# Designing a nanobody against a carrier domain-containing protein

Target, a carrier domain-containing protein: MNKGPVTDEAICQIIGSVIPKAAARGGITPDMDLRADLGIDSLALMSIVFVLEEQVGIDAFSKVEQFVGAEAVSDIIDIVRQS

Starting nanobody, numbered sequentially like the target: QVQLVESGGGPVEAGGSLRLSCAASGRTSDKMHYAWFRQAPGKEREFLSVLLWDDNSSSIADSVKGRFTMSRDPAKITVYLQMNGLKPEDTAVYYCAALSNGYFSSYEEMLRSFDWGQGTQVTVSS

Here is the predicted structure of the unmutated complex.
Amino acid sequence: MNKGPVTDEAICQIIGSVIPKAAARGGITPDMDLRADLGIDSLALMSIVFVLEEQVGIDAFSKVEQFVGAEAVSDIIDIVRQS
Amino acid sequence: QVQLVESGGGPVEAGGSLRLSCAASGRTSDKMHYAWFRQAPGKEREFLSVLLWDDNSSSIADSVKGRFTMSRDPAKITVYLQMNGLKPEDTAVYYCAALSNGYFSSYEEMLRSFDWGQGTQVTVSS
Repeated sequence: MNKGPVTDEAICQIIGSVIPKAAARGGITPDMDLRADLGIDSLALMSIVFVLEEQVGIDAFSKVEQFVGAEAVSDIIDIVRQS
Repeated sequence: QVQLVESGGGPVEAGGSLRLSCAASGRTSDKMHYAWFRQAPGKEREFLSVLLWDDNSSSIADSVKGRFTMSRDPAKITVYLQMNGLKPEDTAVYYCAALSNGYFSSYEEMLRSFDWGQGTQVTVSS
């Protein structure tokens, strides 16, 4: 049940849950820049990876290098989907 | 900066257990995350587990899931790695890391930004 295909919206909600509320104001969209638009730092990035591993059930920790290289929300979505 | 001191390593028989400790001091924060890594001879540093201090939630790498557990002592700034069912392939230097806040263009750059302990040797005999 919890292992069904994850939606783009669900991934965006995960990202929003681990960043400051002010940074998430107005919602999160795939075109947003992780650094410039959302202020995602190493702590937020590791929190995203952690939540993806737990909630989505993918092996997110094996892809941490790809997550660090991501520039936009759409890049996070792409990494998740290649699992 | 955060200073980290690992302890609890040493020789152990296969099938045995060890509990590693990592005591943090200096400029610590409830917002920090703490992680365990290990490095076997000739290999790259391998991620094992992370603990989100404020949430007291943790995750364990698949390679050791079911055998290793990460925990904390909230009365001290100390994290633990409980290692059960040890195998010779678990032989490595085990490192504690405090995850720094920052922006990075590569995984290697991110790792260089962490505060690392000195490491503690675990040697598992067959």

All structures and binding outcomes here are computed predictions, not assay results.

## Mutant 1: p.Tyr103Trp + p.Ser106Ile

For this binder, p.Tyr103Trp + p.Ser106Ile is predicted to hinder binding. Both changes add hydrophobic bulk to CDR3. Neither the start nor the mutant docks reliably, so contacts cannot explain the decline. The start remains the best design so far.

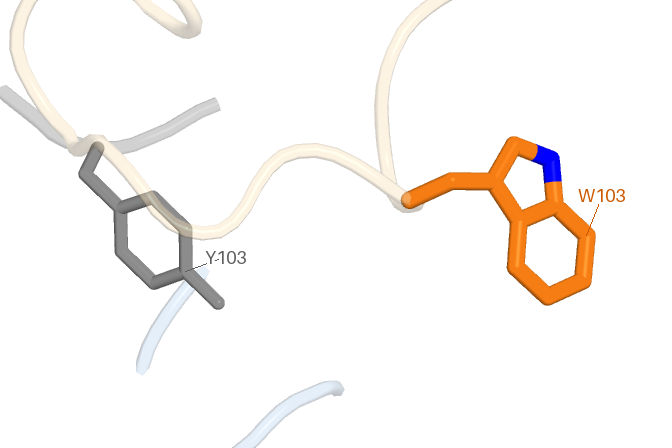
The binder's p.Tyr103Trp is overlaid with no target residue in range; close-ups show old side chains gray, new ones orange and target residues blue. Throughout, dashed lines are the polar contacts of just the one model drawn; a bond that most other predictions lack is treated as absent in the text.

## Mutant 2: p.Tyr103Val

Think of p.Tyr103Val as a predicted downgrade to binding. A small branched side chain replaces the CDR3 ring, but the placement stays too uncertain to say why this hurts. Tyr103 stays.

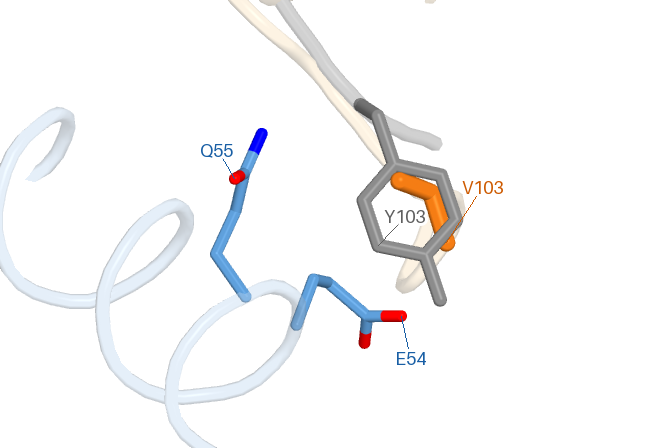
The binder's p.Tyr103Val is overlaid near target Glu54 and Gln55.

## Mutant 3: p.Lys31Arg + p.Phe104Met

Grafting p.Lys31Arg + p.Phe104Met onto the best design so far loosens its predicted grip. CDR1 keeps its positive charge, while CDR3 trades a ring for a flexible chain. There are still no dependable contacts to interpret, and neither change is kept.

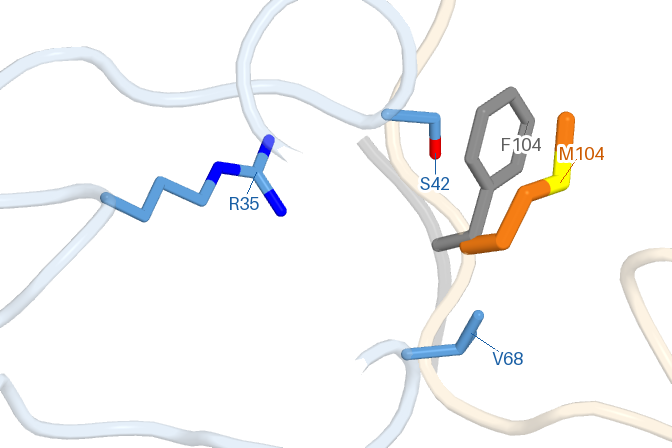
The binder's p.Phe104Met appears with target Arg35, Ser42 and Val68.

## Mutant 4: p.Tyr103Asp + p.Tyr107Lys

For this binder, p.Tyr103Asp + p.Tyr107Lys is predicted to be roughly binding-neutral. Opposite charges replace the CDR3 tyrosines without settling how the nanobody docks. The start is retained.

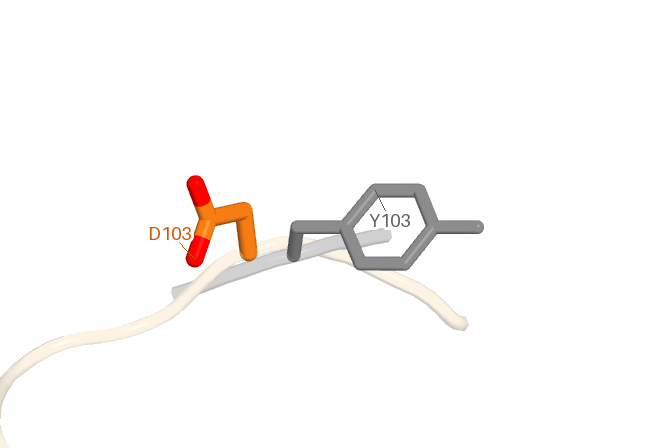
The binder's p.Tyr103Asp is overlaid with no target residue close enough to draw.

## Mutant 5: p.Val50Leu

Think of p.Val50Leu as a predicted upgrade to binding. A credible binding arrangement emerges, with CDR2's Leu50 against the target's Met46, Phe50 and Phe61. Leucine extends farther than valine and probably fits this hydrophobic helical patch better. This becomes the best design so far.

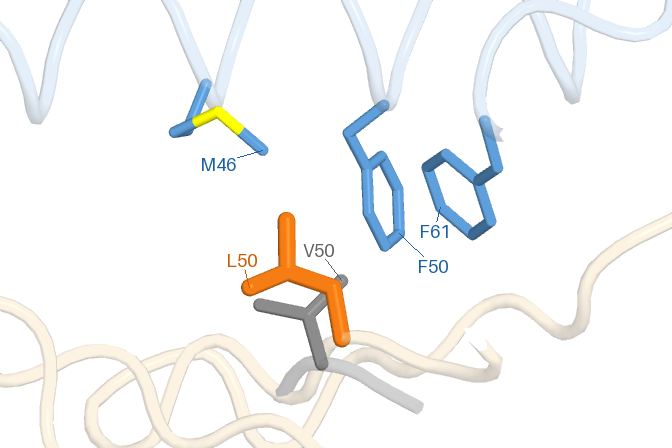
The binder's p.Val50Leu appears with target Met46, Phe50 and Phe61.

## Mutant 6: p.Ser59Ile + p.Leu99Asn

Adding p.Ser59Ile + p.Leu99Asn greatly loosens the predicted grip. Beforehand, CDR2's Ser59 lies against target Phe50 and Phe61 and hydrogen-bonds to Glu54, while CDR3's Leu99 touches target Met46. Isoleucine lacks the hydroxyl, and asparagine is a polar partner for methionine. Either could explain why docking becomes uncertain, and both are discarded.

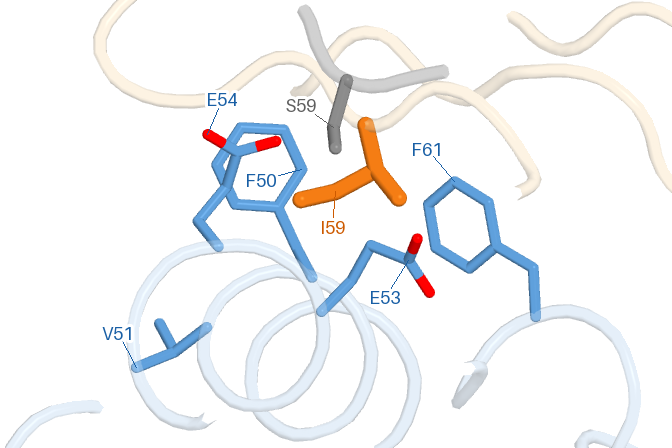
The binder's p.Ser59Ile is overlaid on the earlier pose near target Phe50, Glu54 and Phe61.

## Mutant 7: p.Leu50Lys + p.Leu99Phe

For this binder, p.Leu50Lys + p.Leu99Phe is predicted to hinder binding severely. Both original leucines touch target Met46, and the mutant has no reliable placement. Lysine would bring charge into a hydrophobic patch, and phenylalanine may crowd it. Both leucines stay.

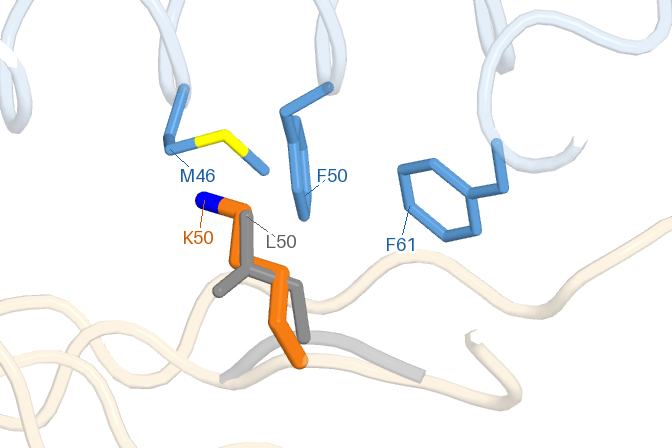
The binder's p.Leu50Lys is overlaid on the earlier pose near target Met46, Phe50 and Phe61.

## Mutant 8: p.Gly102Thr + p.Phe104Leu

Think of p.Gly102Thr + p.Phe104Leu as a large predicted downgrade. In CDR3, Gly102 hydrogen-bonds through its backbone to target Ser42, which Phe104 also touches. After the changes, the complex cannot be modelled with confidence. Branched threonine may distort the loop, or leucine may replace the ring poorly. Neither is kept.

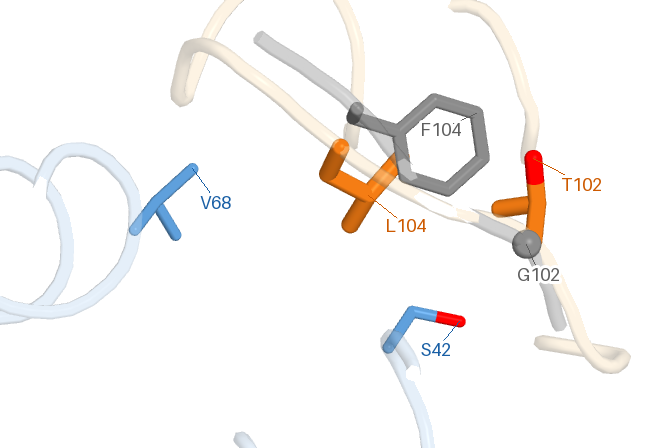
The binder's p.Gly102Thr + p.Phe104Leu appears with target Ser42 and Val68.

## Mutant 9: p.Asn101Pro + p.Tyr107Trp

Grafting p.Asn101Pro + p.Tyr107Trp onto the best design so far improves its predicted grip. In CDR3, Trp107 keeps tyrosine's contacts with target Val64 and Glu65 and also reaches Met46 and Val68. Pro101 still touches target Leu43 but gives up asparagine's hydrogen bond to Asp41. The binder's Met110 gains target Met46, while its Tyr103 loses Gly39 and Ile40.

Broader hydrophobic coverage and a stiffer loop may outweigh the losses, though the changes' contributions cannot be separated. Both are carried forward.

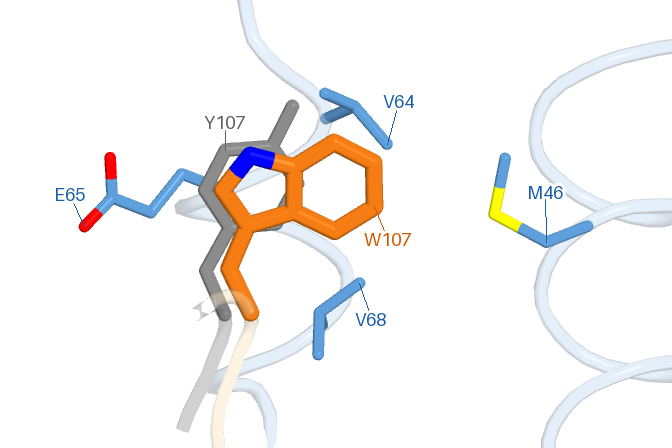
The binder's p.Tyr107Trp appears with target Met46, Val64, Glu65 and Val68.

## Mutant 10: p.Leu99Ile + p.Ser106Gly

For this binder, p.Leu99Ile + p.Ser106Gly is expected to hinder binding badly. Leu99 rests on target Met46 and Ser106 only grazes target Val68, yet replacing them leaves docking unresolved. Isoleucine's earlier branch may fit poorly, or glycine may make CDR3 too flexible. Both are dropped.

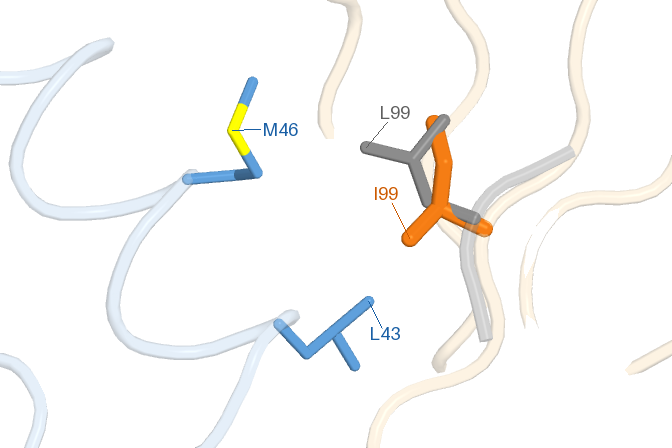
The binder's p.Leu99Ile is overlaid on the earlier pose near target Leu43 and Met46.

## Mutant 11: p.His33Glu + p.Leu50Val

Think of p.His33Glu + p.Leu50Val as a major downgrade in predicted binding. In CDR1, Glu33 still touches target Leu43 but loses histidine's hydrogen bond to Ser47. Val50 retains target Phe50 without reaching Met46 or Phe61. The binder's Ser59 loses target Glu54 and Phe61, although framework Phe47 gains target Phe50.

The shorter reach agrees with mutant 5, and a charge beside target Leu43 may add to the cost. Neither change is kept.

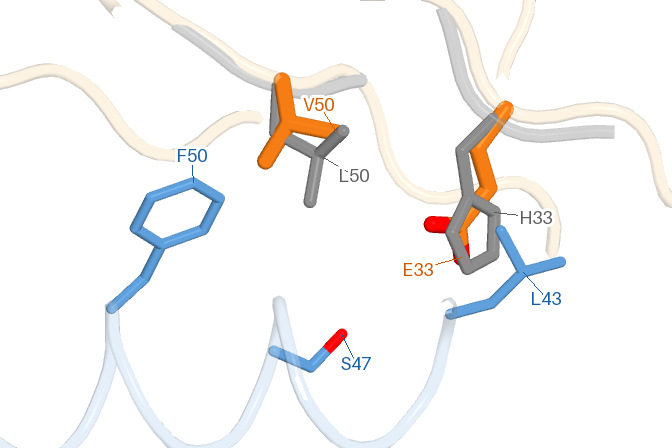
The binder's p.His33Glu + p.Leu50Val is overlaid near target Leu43, Ser47 and Phe50.

## Mutant 12: p.Leu50Phe + p.Tyr103Trp

Adding p.Leu50Phe + p.Tyr103Trp sharply loosens the predicted grip. The binder's new Phe50 touches the same target residues as leucine, and Trp103 lies against target Arg35, Ile40 and Asp41, where tyrosine only brushed Arg35. Leu99 gains target Leu43, while Ser59 loses its hydrogen bond to target Glu54.

These contacts do not readily explain so large a decline, though the bigger rings may strain the fit. Both changes are rejected.

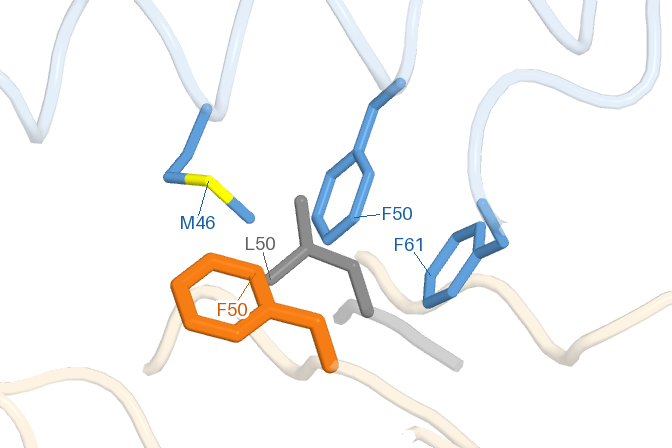
The binder's p.Leu50Phe appears with target Met46, Phe50 and Phe61.

## Mutant 13: p.Leu52Phe + p.Gly102Arg

For this binder, p.Leu52Phe + p.Gly102Arg is predicted to hinder binding greatly. CDR2's Leu52 sits against target Phe50, and Gly102 bonds to target Ser42. Both replacements are bulkier, so crowding at either site could explain why no trustworthy arrangement remains. Neither is kept.

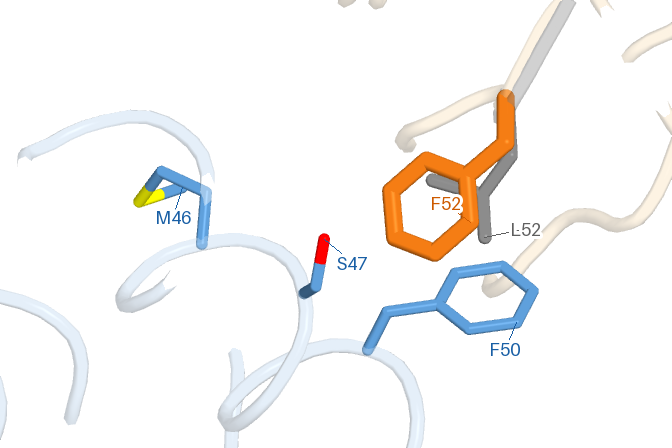
The binder's p.Leu52Phe is overlaid on the earlier pose near target Met46, Ser47 and Phe50.

## Mutant 14: p.Ser59Tyr + p.Phe104Asp

Think of p.Ser59Tyr + p.Phe104Asp as a steep predicted downgrade, with no reliable docking. In the best design so far, Phe104 touches target Arg35, Asp41, Ser42, Leu45 and Val68. Aspartate removes that broad surface and could repel Asp41. Tyrosine may be too large for Ser59's place beside target Phe50 and Phe61. Both are discarded.

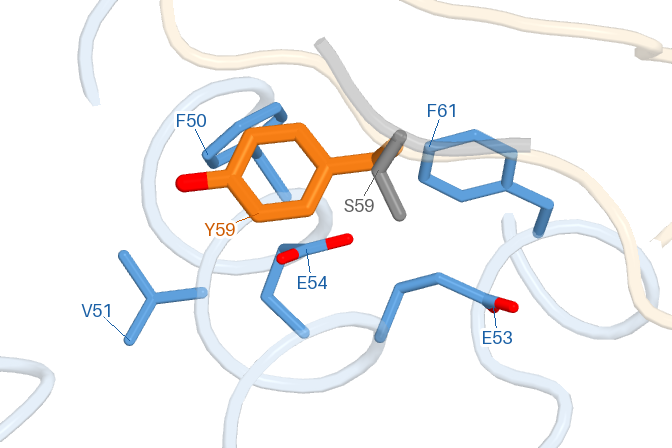
The binder's p.Ser59Tyr is overlaid on the earlier pose near target Phe50, Glu54 and Phe61.

## Mutant 15: p.His33Leu + p.Gly102Asp

Grafting p.His33Leu + p.Gly102Asp onto the best design so far improves its predicted grip. Leu33 gives up histidine's hydrogen bond to target Ser47 but touches Met46 as well as Leu43. Asp102 preserves the backbone bonds to target Ser42, so these do not require glycine.

The binder's Lys31 and Leu52 gain target Leu43, and Leu52 also reaches Met46. Meanwhile, its Phe47 loses target Met46, Leu50 loses Phe61, and Ser59 hydrogen-bonds to Glu53 instead of Glu54. Better hydrophobic packing around target Leu43 and Met46 plausibly explains the gain, but neither change is tested alone. Both are carried forward.

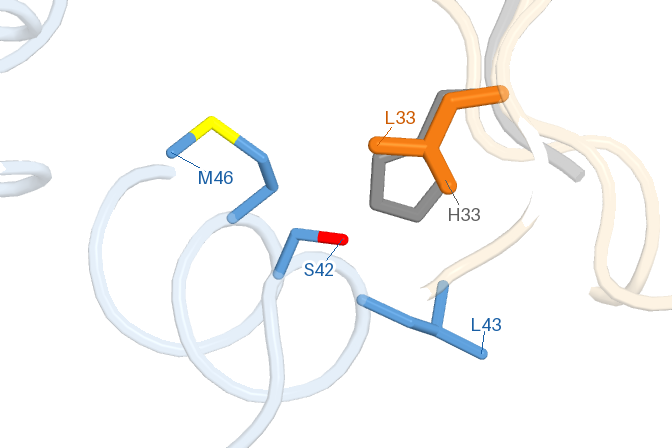
The binder's p.His33Leu is overlaid near target Ser42, Leu43 and Met46.

## Mutant 16: p.Ser59Tyr + p.Asp102Tyr

For this binder, p.Ser59Tyr + p.Asp102Tyr is expected to hinder binding severely. Large rings replace the small residues that hydrogen-bond to target Glu53 and Ser42, respectively, and the placement becomes doubtful. Either site may lack room. Ser59 and Asp102 stay.

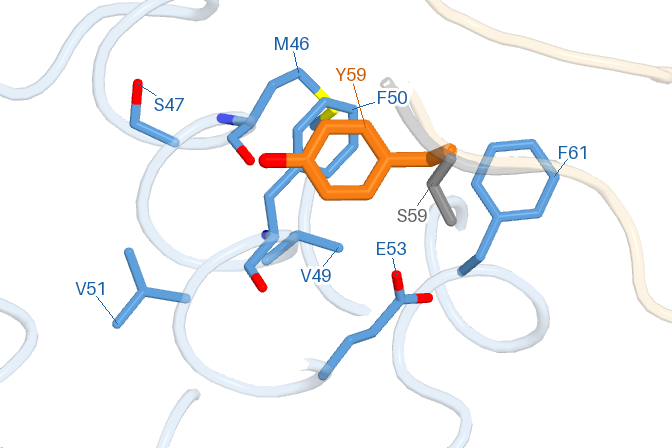
The binder's p.Ser59Tyr is overlaid on the earlier pose near target Phe50, Glu53 and Phe61.

## Mutant 17: p.Ser59Tyr + p.Trp107Arg

Think of p.Ser59Tyr + p.Trp107Arg as a large downgrade in predicted binding. The nanobody docks differently. Position 59 leaves target Phe50, Phe61 and Glu53 for Val51 and a hydrogen bond to Gln55. Arg107 touches target Phe61 and forms a salt bridge with Glu53, abandoning tryptophan's contacts with Val64 and Val68 and its hydrogen bond to Glu65. The new polar bonds apparently cannot repay the lost packing, and neither change is kept.

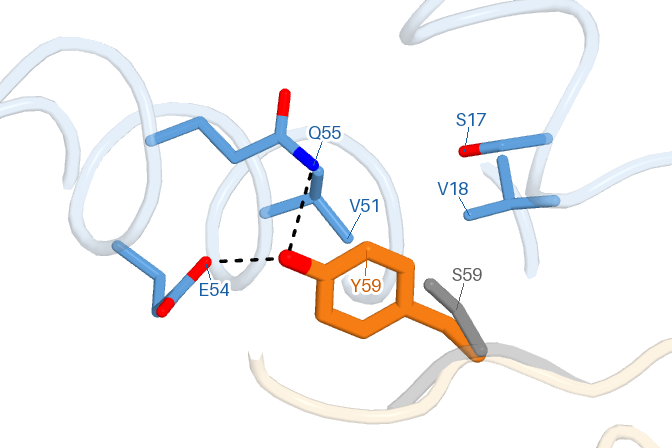
The binder's p.Ser59Tyr is overlaid in the new pose near target Val51, Glu54 and Gln55.

## Mutant 18: p.Ser57Ala + p.Ser58Asn

Adding p.Ser57Ala + p.Ser58Asn improves the predicted grip. In CDR2, position 57 rests on target Phe50 and position 58 skims it, both before and after. Alanine's methyl group may suit the ring better than a hydroxyl, but the unchanged contacts leave the cause open. Both changes are kept.

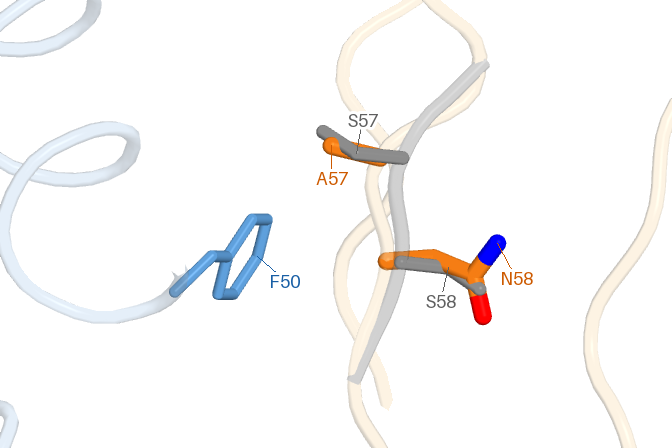
The binder's p.Ser57Ala + p.Ser58Asn appears with target Phe50.

## The final design

Mutant 18 is the best design overall, with a confidently modelled interface and far better predicted binding than the start. It carries p.His33Leu + p.Val50Leu + p.Ser57Ala + p.Ser58Asn + p.Asn101Pro + p.Gly102Asp + p.Tyr107Trp.

Final sequence: QVQLVESGGGPVEAGGSLRLSCAASGRTSDKMLYAWFRQAPGKEREFLSLLLWDDNANSIADSVKGRFTMSRDPAKITVYLQMNGLKPEDTAVYYCAALSPDYFSSWEEMLRSFDWGQGTQVTVSS

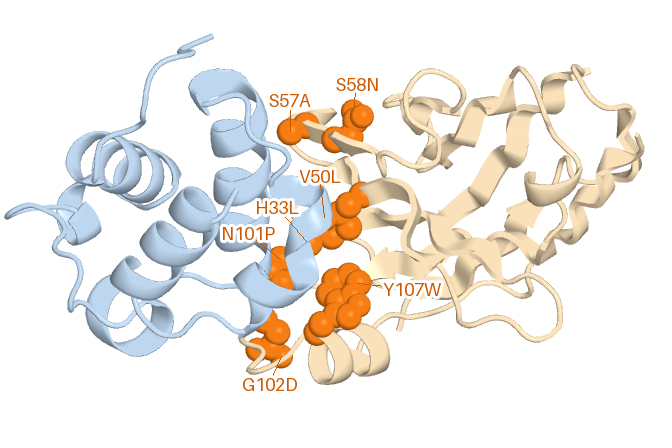
The final complex shows the target in pale blue, the binder in pale orange and side chains that differ from the start as orange spheres.

## What this target wants from a binder

The predictions favor close-fitting hydrophobic side chains over the target's Leu43, Met46, Phe50 and Phe61. Binder leucines at 33, 50 and 52 cover this surface, helped by Phe47, Ala57 and Pro101. Leu50 has the clearest support, since it improves predicted binding on its own.

Around that patch, they favor tryptophan at binder position 107 against target Val64, Glu65 and Val68, and a small serine at 59 that bonds to target Glu53. At 102, glycine or aspartate preserves the backbone bonds to target Ser42. The neighboring Tyr103 lies along target Arg35 and Gly39 to Asp41, and Phe104 rests on Ser42.

The predictions argue against charge at binder positions 33 and 50, extra bulk at 50, 52 and 59, large or beta-branched residues at 102, and replacing Leu99 or Phe104. These warnings come from paired changes, so each is provisional.